Biochemist: The target is the polyketide biosynthesis acyl-carrier-protein AcpK: MTVDDIRSLIEQAVRQVVPGIGERRIDASDSLEALGADSMDRADIVMDVLAGMQLRVPLVETFGPRDIGELATRLHALSGQSAQRRG

The starting antibody Fv, with heavy (H:) and light (L:) chains each numbered sequentially, is: VH: QVQLQQSGAEVKKPGESLKISCEASGYDLTFLKIGWVRQMPGKGLEWMGIIYLDYLFSRYSPPFQGQVTITADRSITTAYLEWSSLKASDTAMYYCARGKGTFPYIIFDPWGQGTLVTVSS VL: DIQMTQSPDSLAVSLGERATINCESSQTLLSSYNGKNYLAWYQQKPGQPPKLLISWASTRASGVPDRFSGSGSGTSFTLTISSLQAEDVAVYYCQQSKRRPITFGQGTRLEIK

In silico complex, binder last:
């Protein structure tokens, strides 16, 4: 699963979770906060994406990214770390 | 394949608490999602909420937020639907169903057999 | 919330004839990211739990006879039973998962004429 695949999952989860998002354009440089997500919405979004990646990591490991692009990169890196620990 | 077994029918009085269960069994139960669906007598299907068993994370449809609690026990792959104080209007058939499909698309397959809850004075 | 409205509420169809059930959504179910419609159909026979028939608006679930077909896109969808059988007596529900909360249509009762 590529970073672009993960970004697509994030954007789809945002449209499912965030009230009033409608057909608003979502860019990689957008933060979840700027798109209207509160902290509970962020948890929903990240949980949906982690489930779609079949990735089991603590939510605290997903903190730090400032926008969707950085979040996708972070989740991609965590998926690589998880595979190495299993293997 | 995945199979869902629900707890048996319940007859209760208003004000009583209740917890019904949905046990999942079968192949590949990782990343299991269990939704709960209400069907009032003679009525259609209403999505109540869903729980992600790996994260013990629940999400509710707005009419049910604060009205019921969805929990799970991962060690026995069982989801629960709980009321702290039943009302007569809670009389319904309650289904659990496994959320599946190509993420993030959620469809329900399979469904449990249903648990009939009757709340009357 | 996305509202799902089915029509008709009920219909009676002779054995071997075509049955058509419509579902309208208040918002588009078509995803610009994958080009797919987030719409499913379920069958609920008397006294039984619902059963998945169609996913992605048009993909039959495993074990579903090919007389069942789904079509449509965006906000308007159709379930068609090309040659009605006695075992098809049921209530049929459409369901969207494009946006939470997940919502179902009110159901369409199908009977033998």
């Amino acid at each position: 699963m590529t970073v672009d695949d993960i970004r697509s999952l994030i954007e789809q989860a945002v449209r499912q979770v965030v009230p009033g998002i409608g057909e608003r354009r979502i860019d990689a440089s957008d933060s979840l906060e700027a798109l209207g997500a509160d902290s509970m919405d962020r948890a929903d979004i990240v949980m949906d994406v982690l489930a779609g990646m079949q990735l089991r990591v603590p939510l605290v490991e997903t903190f730090g990214p400032r926008d969707i692009g950085e979040l996708a990169t972070r989740l991609h890196a965590l998926s690589g770390q998880s595979a190495q620990r299993r293997g | 394949q995945v199979q869902l077994q629900q707890s048996g029918a319940e007859v209760k009085k208003p004000g009583e608490s209740l917890k019904i269960s949905c046990e999942a069994s079968g192949y590949d139960l990782t990343f299991l999602k269990i939704g709960w669906v209400r069907q009032m007598p003679g009525k259609g299907l209403e999505w109540m909420g869903i729980i992600y068993l790996d994260y013990l994370f629940s999400r509710y449809s707005p009419p049910f937020q604060g009205q019921v609690t969805i929990t799970a026990d991962r060690s026995i792959t069982t989801a629960y639907l709980e009321w702290s104080s039943l009302k007569a209007s809670d009389t319904a058939m309650y289904y659990c169903a496994r959320g599946k499909g190509t993420f993030p698309y959620i469809i329900f397959d399979p469904w449990g057999q249903g648990t009939l809850v009757t709340v009357s004075s | 919330d996305i509202q799902m409205t089915q029509s008709p509420d009920s219909l009676a169809v002779s054995l071997g004839e075509r049955a058509t059930i419509n579902c309208e959504s208040s918002q588009t179910l078509l995803s610009s990211y994958n080009g797919k419609n987030y719409l499913a159909w379920y069958q609920q026979k008397p006294g039984q739990p619902p059963k998945l028939l169609i996913s992605w608006a048009s993909t039959r679930a495993s074990g579903v006879p090919d007389r069942f077909s789904g079509s449509g896109s965006g906000t308007s969808f159709t379930l068609t039973i090309s040659s009605l059988q006695a075992e098809d007596v049921a209530v049929y529900y459409c369901q969207q998962s494009k946006r939470r909360p997940i919502t179902f249509g009110q159901g369409t009762r199908l009977e033998i004429k």

Structural biologist: All structures and binding changes here are computed predictions, not laboratory measurements.

Biochemist: The first mutant combines H:F31N, H:P104V and L:R99Q. H:F31 rests against the target's Q54 and L55, H:P104 meets Q12 and hydrogen-bonds to Q16 through its backbone, and L:R99 grazes R15 and Q16. What happens?

Structural biologist: The predicted effect is strongly negative, and the model finds no reliable placement for the antibody. Losing the aromatic ring may matter, but the mutations cannot be separated.

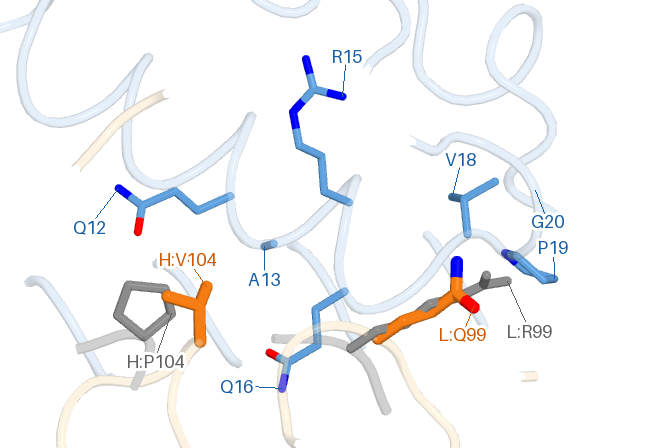
H:P104V and L:R99Q near Q12, R15 and Q16, with old side chains gray, new ones orange and target residues blue. Throughout, dashed lines are the polar contacts of just the one model drawn; some don't hold up in repeat predictions, and the text doesn't count them.

Biochemist: What about H:F57V, H:P104E and L:R100E? H:F57 covers the target's A43, D44 and M47, while L:R100 forms a salt bridge with D48 and a backbone hydrogen bond with Q16.

Structural biologist: This mutant is far less likely to bind, by the model, and its pose is uncertain. The new glutamates plausibly repel the acidic surface around D48.

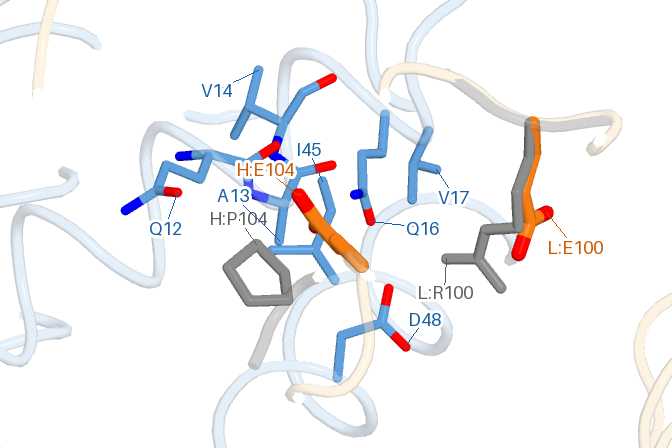
H:P104E and L:R100E overlaid on the earlier pose, near Q12, Q16 and D48.

Biochemist: Next come H:Y55N, L:Y33R and L:Y38L. These tyrosines hydrogen-bond to the target's L55 backbone, R15 and Q12, respectively, and H:Y55 also touches M47 and L50.

Structural biologist: They are predicted to be very damaging together, leaving no dependable pose. Tyrosine offers both a broad ring and a hydroxyl, which these replacements probably cannot match.

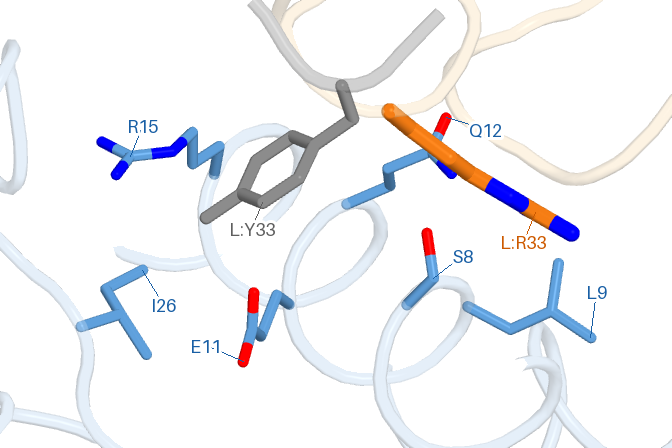
L:Y33R overlaid on the earlier pose, near E11, Q12 and R15.

Biochemist: And H:Y105L alone? That tyrosine, in CDR-H3, has no consistent contact with the target.

Structural biologist: The mutant is predicted to bind much more tightly and becomes the best design so far. Leucine makes no consistent contact either, and H:F103 loses touch with V49, so contacts don't explain the gain. Perhaps the smaller side chain lets the loop settle better.

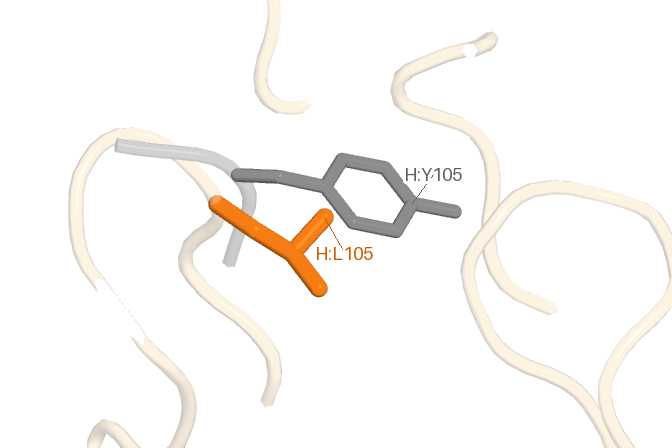
H:Y105L, with no target residue close enough to draw.

Biochemist: Onto that go H:K33R, H:P104I and H:D109A. Only the proline touches the target consistently, at Q12 and Q16.

Structural biologist: The predicted effect is positive, so all three carry forward in the best design so far. H:R33 forms a salt bridge with D48 and touches A51. H:I104 nestles among L9, Q12, A13, Q16 and D48, and the H:L105 backbone gains a hydrogen bond to Q16, although L:Y33 loses E11 and Q12. Both charge pairing and fuller hydrophobic packing could contribute.

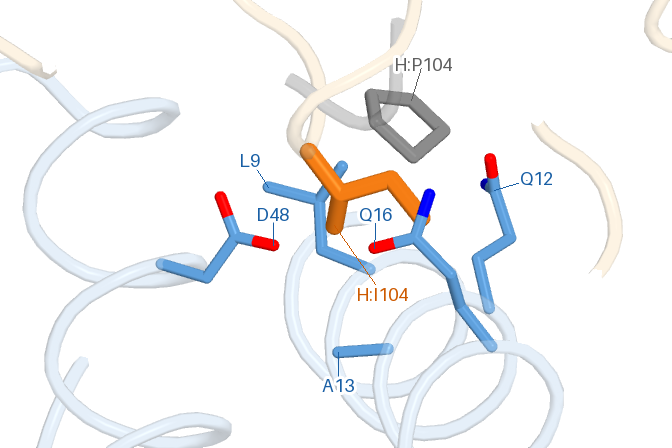
H:P104I among L9, Q12, A13, Q16 and D48.

Biochemist: Does H:L105Y matter in this background? The leucine's backbone now hydrogen-bonds to Q16 and D48.

Structural biologist: With tyrosine back, this is expected to be a much weaker binder. Those bonds disappear, along with the H:R33 salt bridge and H:Y52's packing against D44 and D48. The ring seems to disturb how neighbouring residues meet the target.

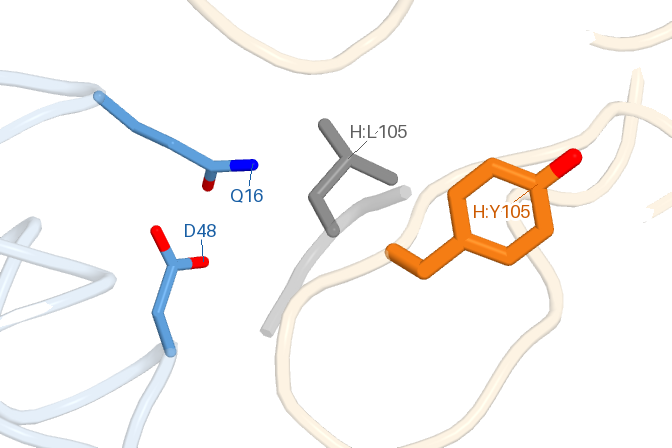
H:L105Y near Q16 and D48.

Biochemist: Suppose H:L105Y comes with H:R33W and H:I104P, changing the partner of D48 and the isoleucine beside L9 and A13.

Structural biologist: The model makes binding far less likely and cannot place the antibody with confidence. Tyrosine alone is already costly, and tryptophan cannot form arginine's salt bridge, though its share is unknown.

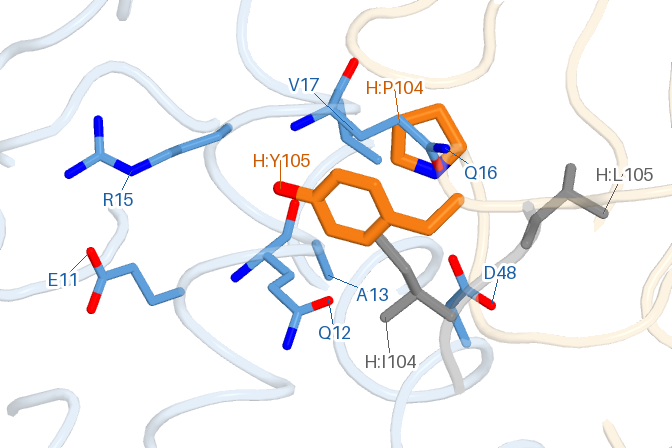
H:I104P and H:L105Y overlaid on the earlier pose, near Q12, Q16 and D48.

Biochemist: Now take H:D28Q, L:Y33Q and L:R100A. H:D28 skims Q54. L:Y33 hydrogen-bonds to R15 and the backbone of E23 and R24. L:R100 meets Q16 and V17 and forms salt bridges with D44 and D48.

Structural biologist: Predicted binding is much weaker, with no trustworthy pose. Alanine cannot pair with the aspartates, a likely cost, but the other mutations may contribute.

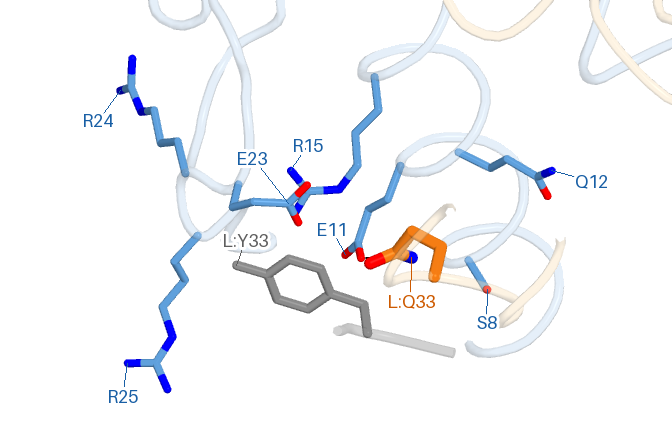
L:Y33Q near R15, E23 and R24.

Biochemist: How do H:G101T, H:T102V and H:L105R fare in CDR-H3? The first two old residues lie just within reach of G52, and the leucine has its backbone bonds to Q16 and D48.

Structural biologist: The predicted effect is negative. None of the new residues keeps a consistent contact, and H:Y52 loses its packing against D44 and D48. Arginine may fit position 105 poorly, or replacing the flexible glycine may strain the loop.

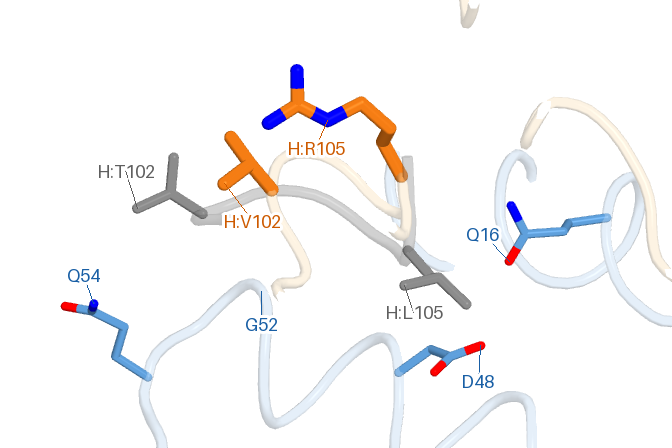
H:L105R and H:T102V near Q16, D48, G52 and Q54.

Biochemist: What does H:S58R do? This CDR-H2 serine only brushes M40.

Structural biologist: It is predicted to be highly damaging. Arginine also only brushes M40, while H:D54 loses its salt bridge with the target's R56. The loop may be perturbed, but so large an effect is hard to explain from the contacts.

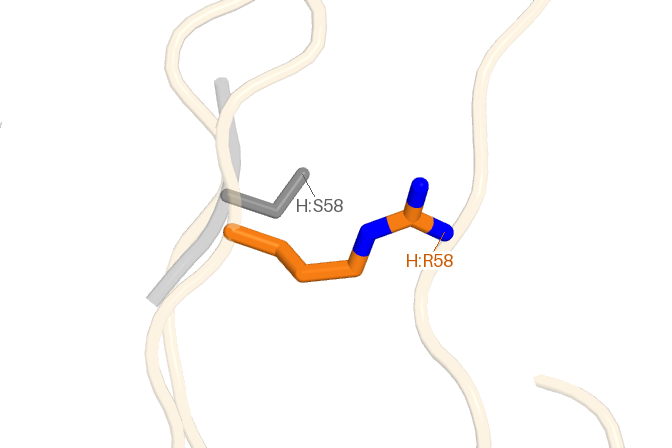
H:S58R, with no target residue close enough to draw.

Biochemist: In the same loop, consider H:Y52V, H:D54Q and H:Y55W. H:Y52 hydrogen-bonds to D44 and lies against M47 and D48. H:D54 pairs with R56, and H:Y55 touches M47 and L59 and bonds to the V57 backbone.

Structural biologist: A much weaker binder is expected. Tryptophan keeps M47 and the backbone bond, but valine loses contact with the target, and glutamine touches R56 without a salt bridge. The shorter and the neutralized side chains are plausible causes.

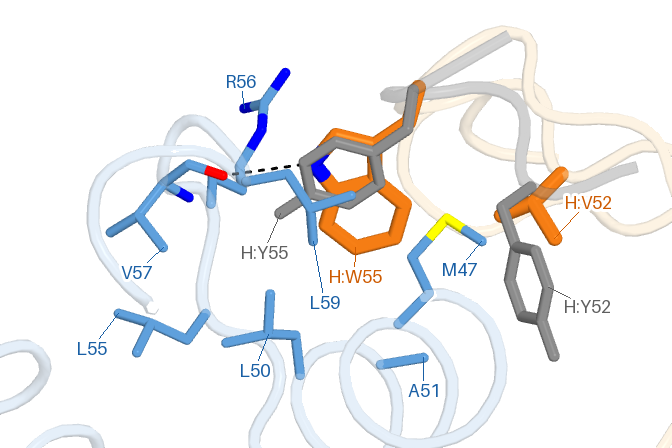
H:Y55W and H:Y52V near M47, L50, V57 and L59.

Biochemist: Another mutant has H:F31W, H:Y55D and H:R59G. H:F31 touches A51 and Q54 through R56, H:Y55 covers M47 and L59, and H:R59 meets M40 and forms salt bridges with D41 and D44.

Structural biologist: The predicted effect is strongly negative, and the pose shifts. Tryptophan takes over M47, L59 and the V57 backbone, while aspartate ends up against F63. Glycine offers no salt bridges, and H:R33 loses its own. The new packing apparently cannot offset the lost charge pairs.

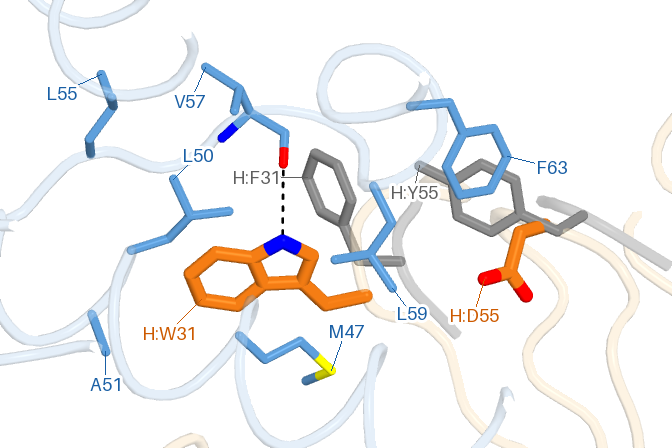
H:F31W and H:Y55D near M47, V57, L59 and F63, with the old binder overlaid on the new pose.

Biochemist: What of H:Y52R, H:Y55F and L:S97W? The tyrosines hydrogen-bond to D44 and V57, respectively, and the serine's backbone to Q16.

Structural biologist: By the model, this mutant is much less likely to bind. Arginine and phenylalanine retain only M47, and tryptophan has no consistent contact. The salt bridges of H:R33 and H:D54 also go. Arginine finds no aspartate partner here, suggesting that charge helps only with suitable geometry.

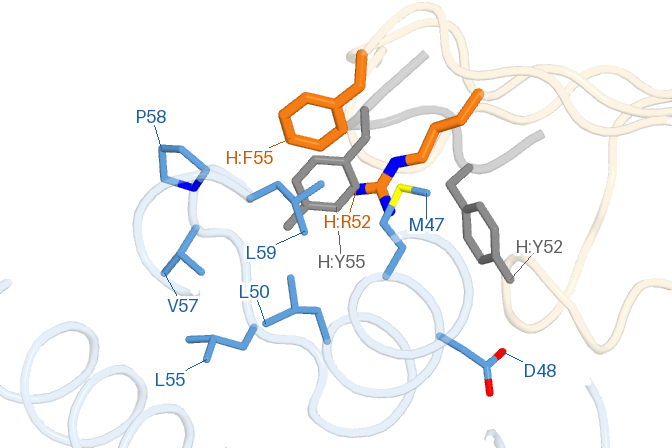
H:Y55F and H:Y52R near M47, D48, V57 and L59.

Biochemist: And L:R100S by itself? That CDR-L3 arginine links Q16 and V17 on one target helix with D44 and D48 on another.

Structural biologist: It is predicted to bind far more weakly, and no convincing pose remains. This isolates the arginine's importance. Serine, like the earlier alanine and glutamate, lacks the reach and positive charge probably needed here.

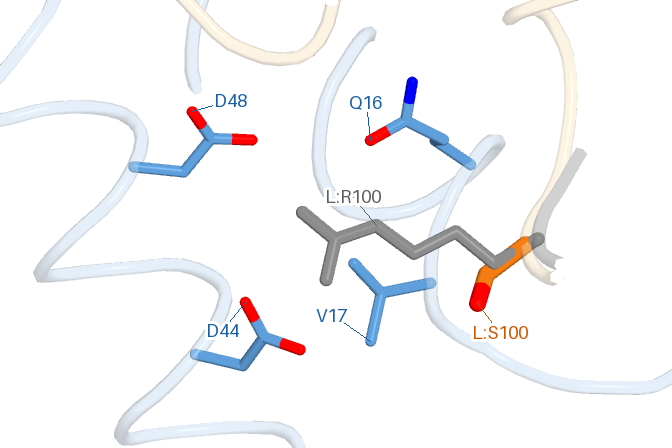
L:R100S overlaid on the earlier pose, near Q16, V17, D44 and D48.

Biochemist: Then there is H:F57W, where phenylalanine lies along the helix at M40, A43, D44 and M47.

Structural biologist: The mutation is predicted to be very damaging. Tryptophan keeps M40, A43 and M47 and hydrogen-bonds to D44, but H:Y52 loses its hydrogen bond and packing there, and H:I104 loses Q16. The larger ring seems to gain its bond at a neighbour's expense.

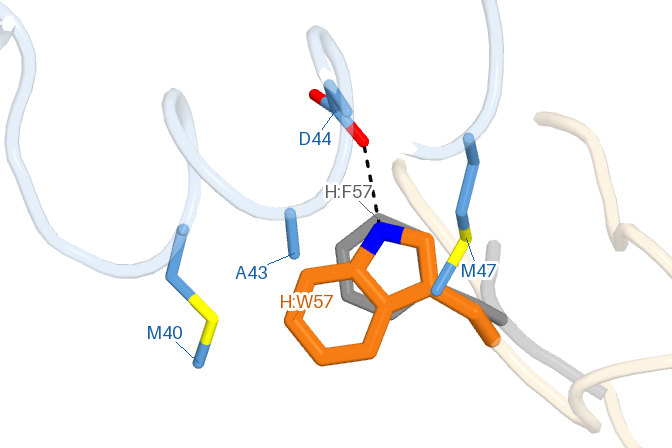
H:F57W beside M40, A43, D44 and M47.

Biochemist: How about L:S97F, at the serine whose backbone bonds to Q16?

Structural biologist: Expect a far weaker binder. That bond vanishes, as do the H:R33 salt bridge and H:Y52's hydrogen bond to D44, although H:F103 gains M47 and D48. As with tryptophan, a bulky ring probably displaces the backbone.

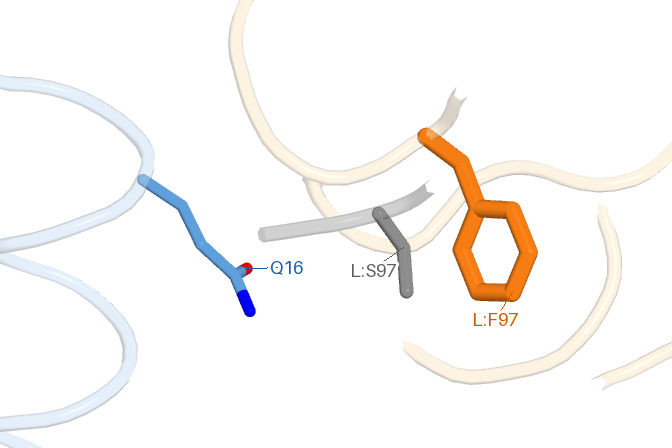
L:S97F near Q16.

Biochemist: H:I104L swaps isomers at the residue among L9, Q12, A13, Q16 and D48. What follows?

Structural biologist: The model predicts weaker binding. Leucine keeps those neighbours and adds a backbone bond to Q16, but H:R33's salt bridge and H:Y52's packing against D44 and D48 are lost. Isoleucine's branch near the backbone may hold the loop in a more suitable shape.

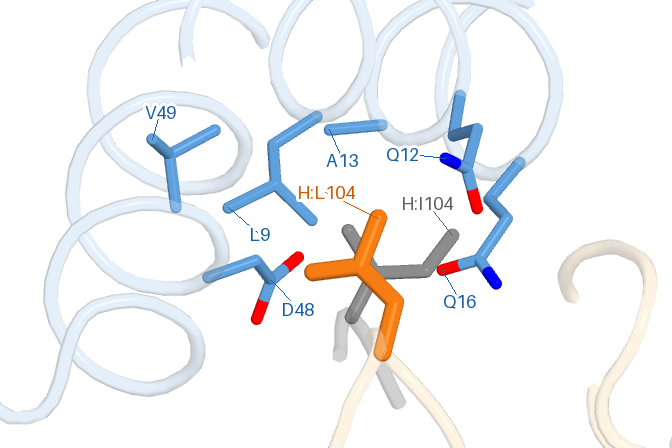
H:I104L among L9, Q12, A13, Q16 and D48.

Biochemist: What happens with H:L53F, H:G99D and H:T102K? Only the threonine reaches the target, grazing G52 and Q54.

Structural biologist: The combination is predicted to be advantageous and is kept. Lysine just skims A51 and G52, and the others make no consistent contact. H:F103, however, gains A13, D48 and V49, while L:Y38 loses its bond to Q12. The benefit may come indirectly from seating H:F103 better, and no single mutation can be credited.

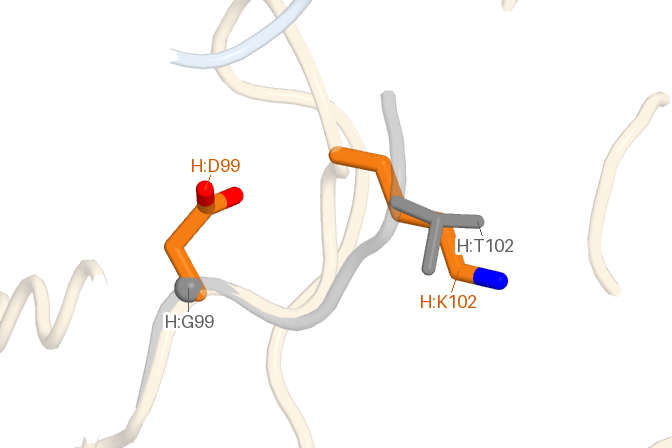
H:T102K and H:G99D, with the old binder overlaid on the new pose and no target residue close enough to draw.

Biochemist: Which design is best overall?

Structural biologist: That one, which carries H:K33R, H:L53F, H:G99D, H:T102K, H:P104I, H:Y105L and H:D109A. It has a confidently modelled interface and is predicted to bind much more tightly than the starting antibody: VH: QVQLQQSGAEVKKPGESLKISCEASGYDLTFLRIGWVRQMPGKGLEWMGIIYFDYLFSRYSPPFQGQVTITADRSITTAYLEWSSLKASDTAMYYCARDKGKFILIIFAPWGQGTLVTVSS VL: DIQMTQSPDSLAVSLGERATINCESSQTLLSSYNGKNYLAWYQQKPGQPPKLLISWASTRASGVPDRFSGSGSGTSFTLTISSLQAEDVAVYYCQQSKRRPITFGQGTRLEIK

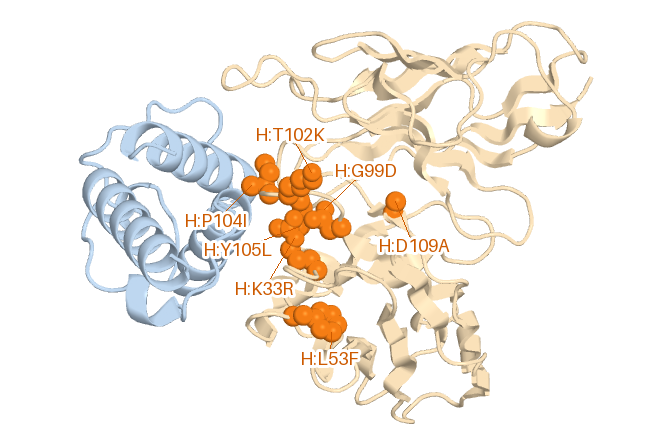
The final complex, with the target pale blue, the binder pale orange and side chains that differ from the start as orange spheres.

Biochemist: So what does AcpK want from a binder?

Structural biologist: The predictions favor well-placed arginines facing its acidic helix: L:R100 at D44 and D48, H:R33 at D48, and H:R59 at D41 and D44. L:R100 has the most direct support. Aromatics cover the same helix and the stretch beyond, with H:F57 and H:Y52 around M47, H:Y55 reaching L59, and H:F31 at A51 and L55. Nearby, H:D54 complements R56.

Between the helices, the model favors hydrophobic H:F103 and H:I104, with leucine rather than tyrosine at H:105. The target's Q16 takes backbone hydrogen bonds from H:L105, L:R100 and the small L:S97, while L:Y33 meets E11 and R15.

The predictions argue against removing the charge at L:100, placing bulky rings at L:97, enlarging H:F57 to tryptophan, or putting arginine at H:58. A new contact is worth little if it costs neighbouring residues their hold on D44 and D48.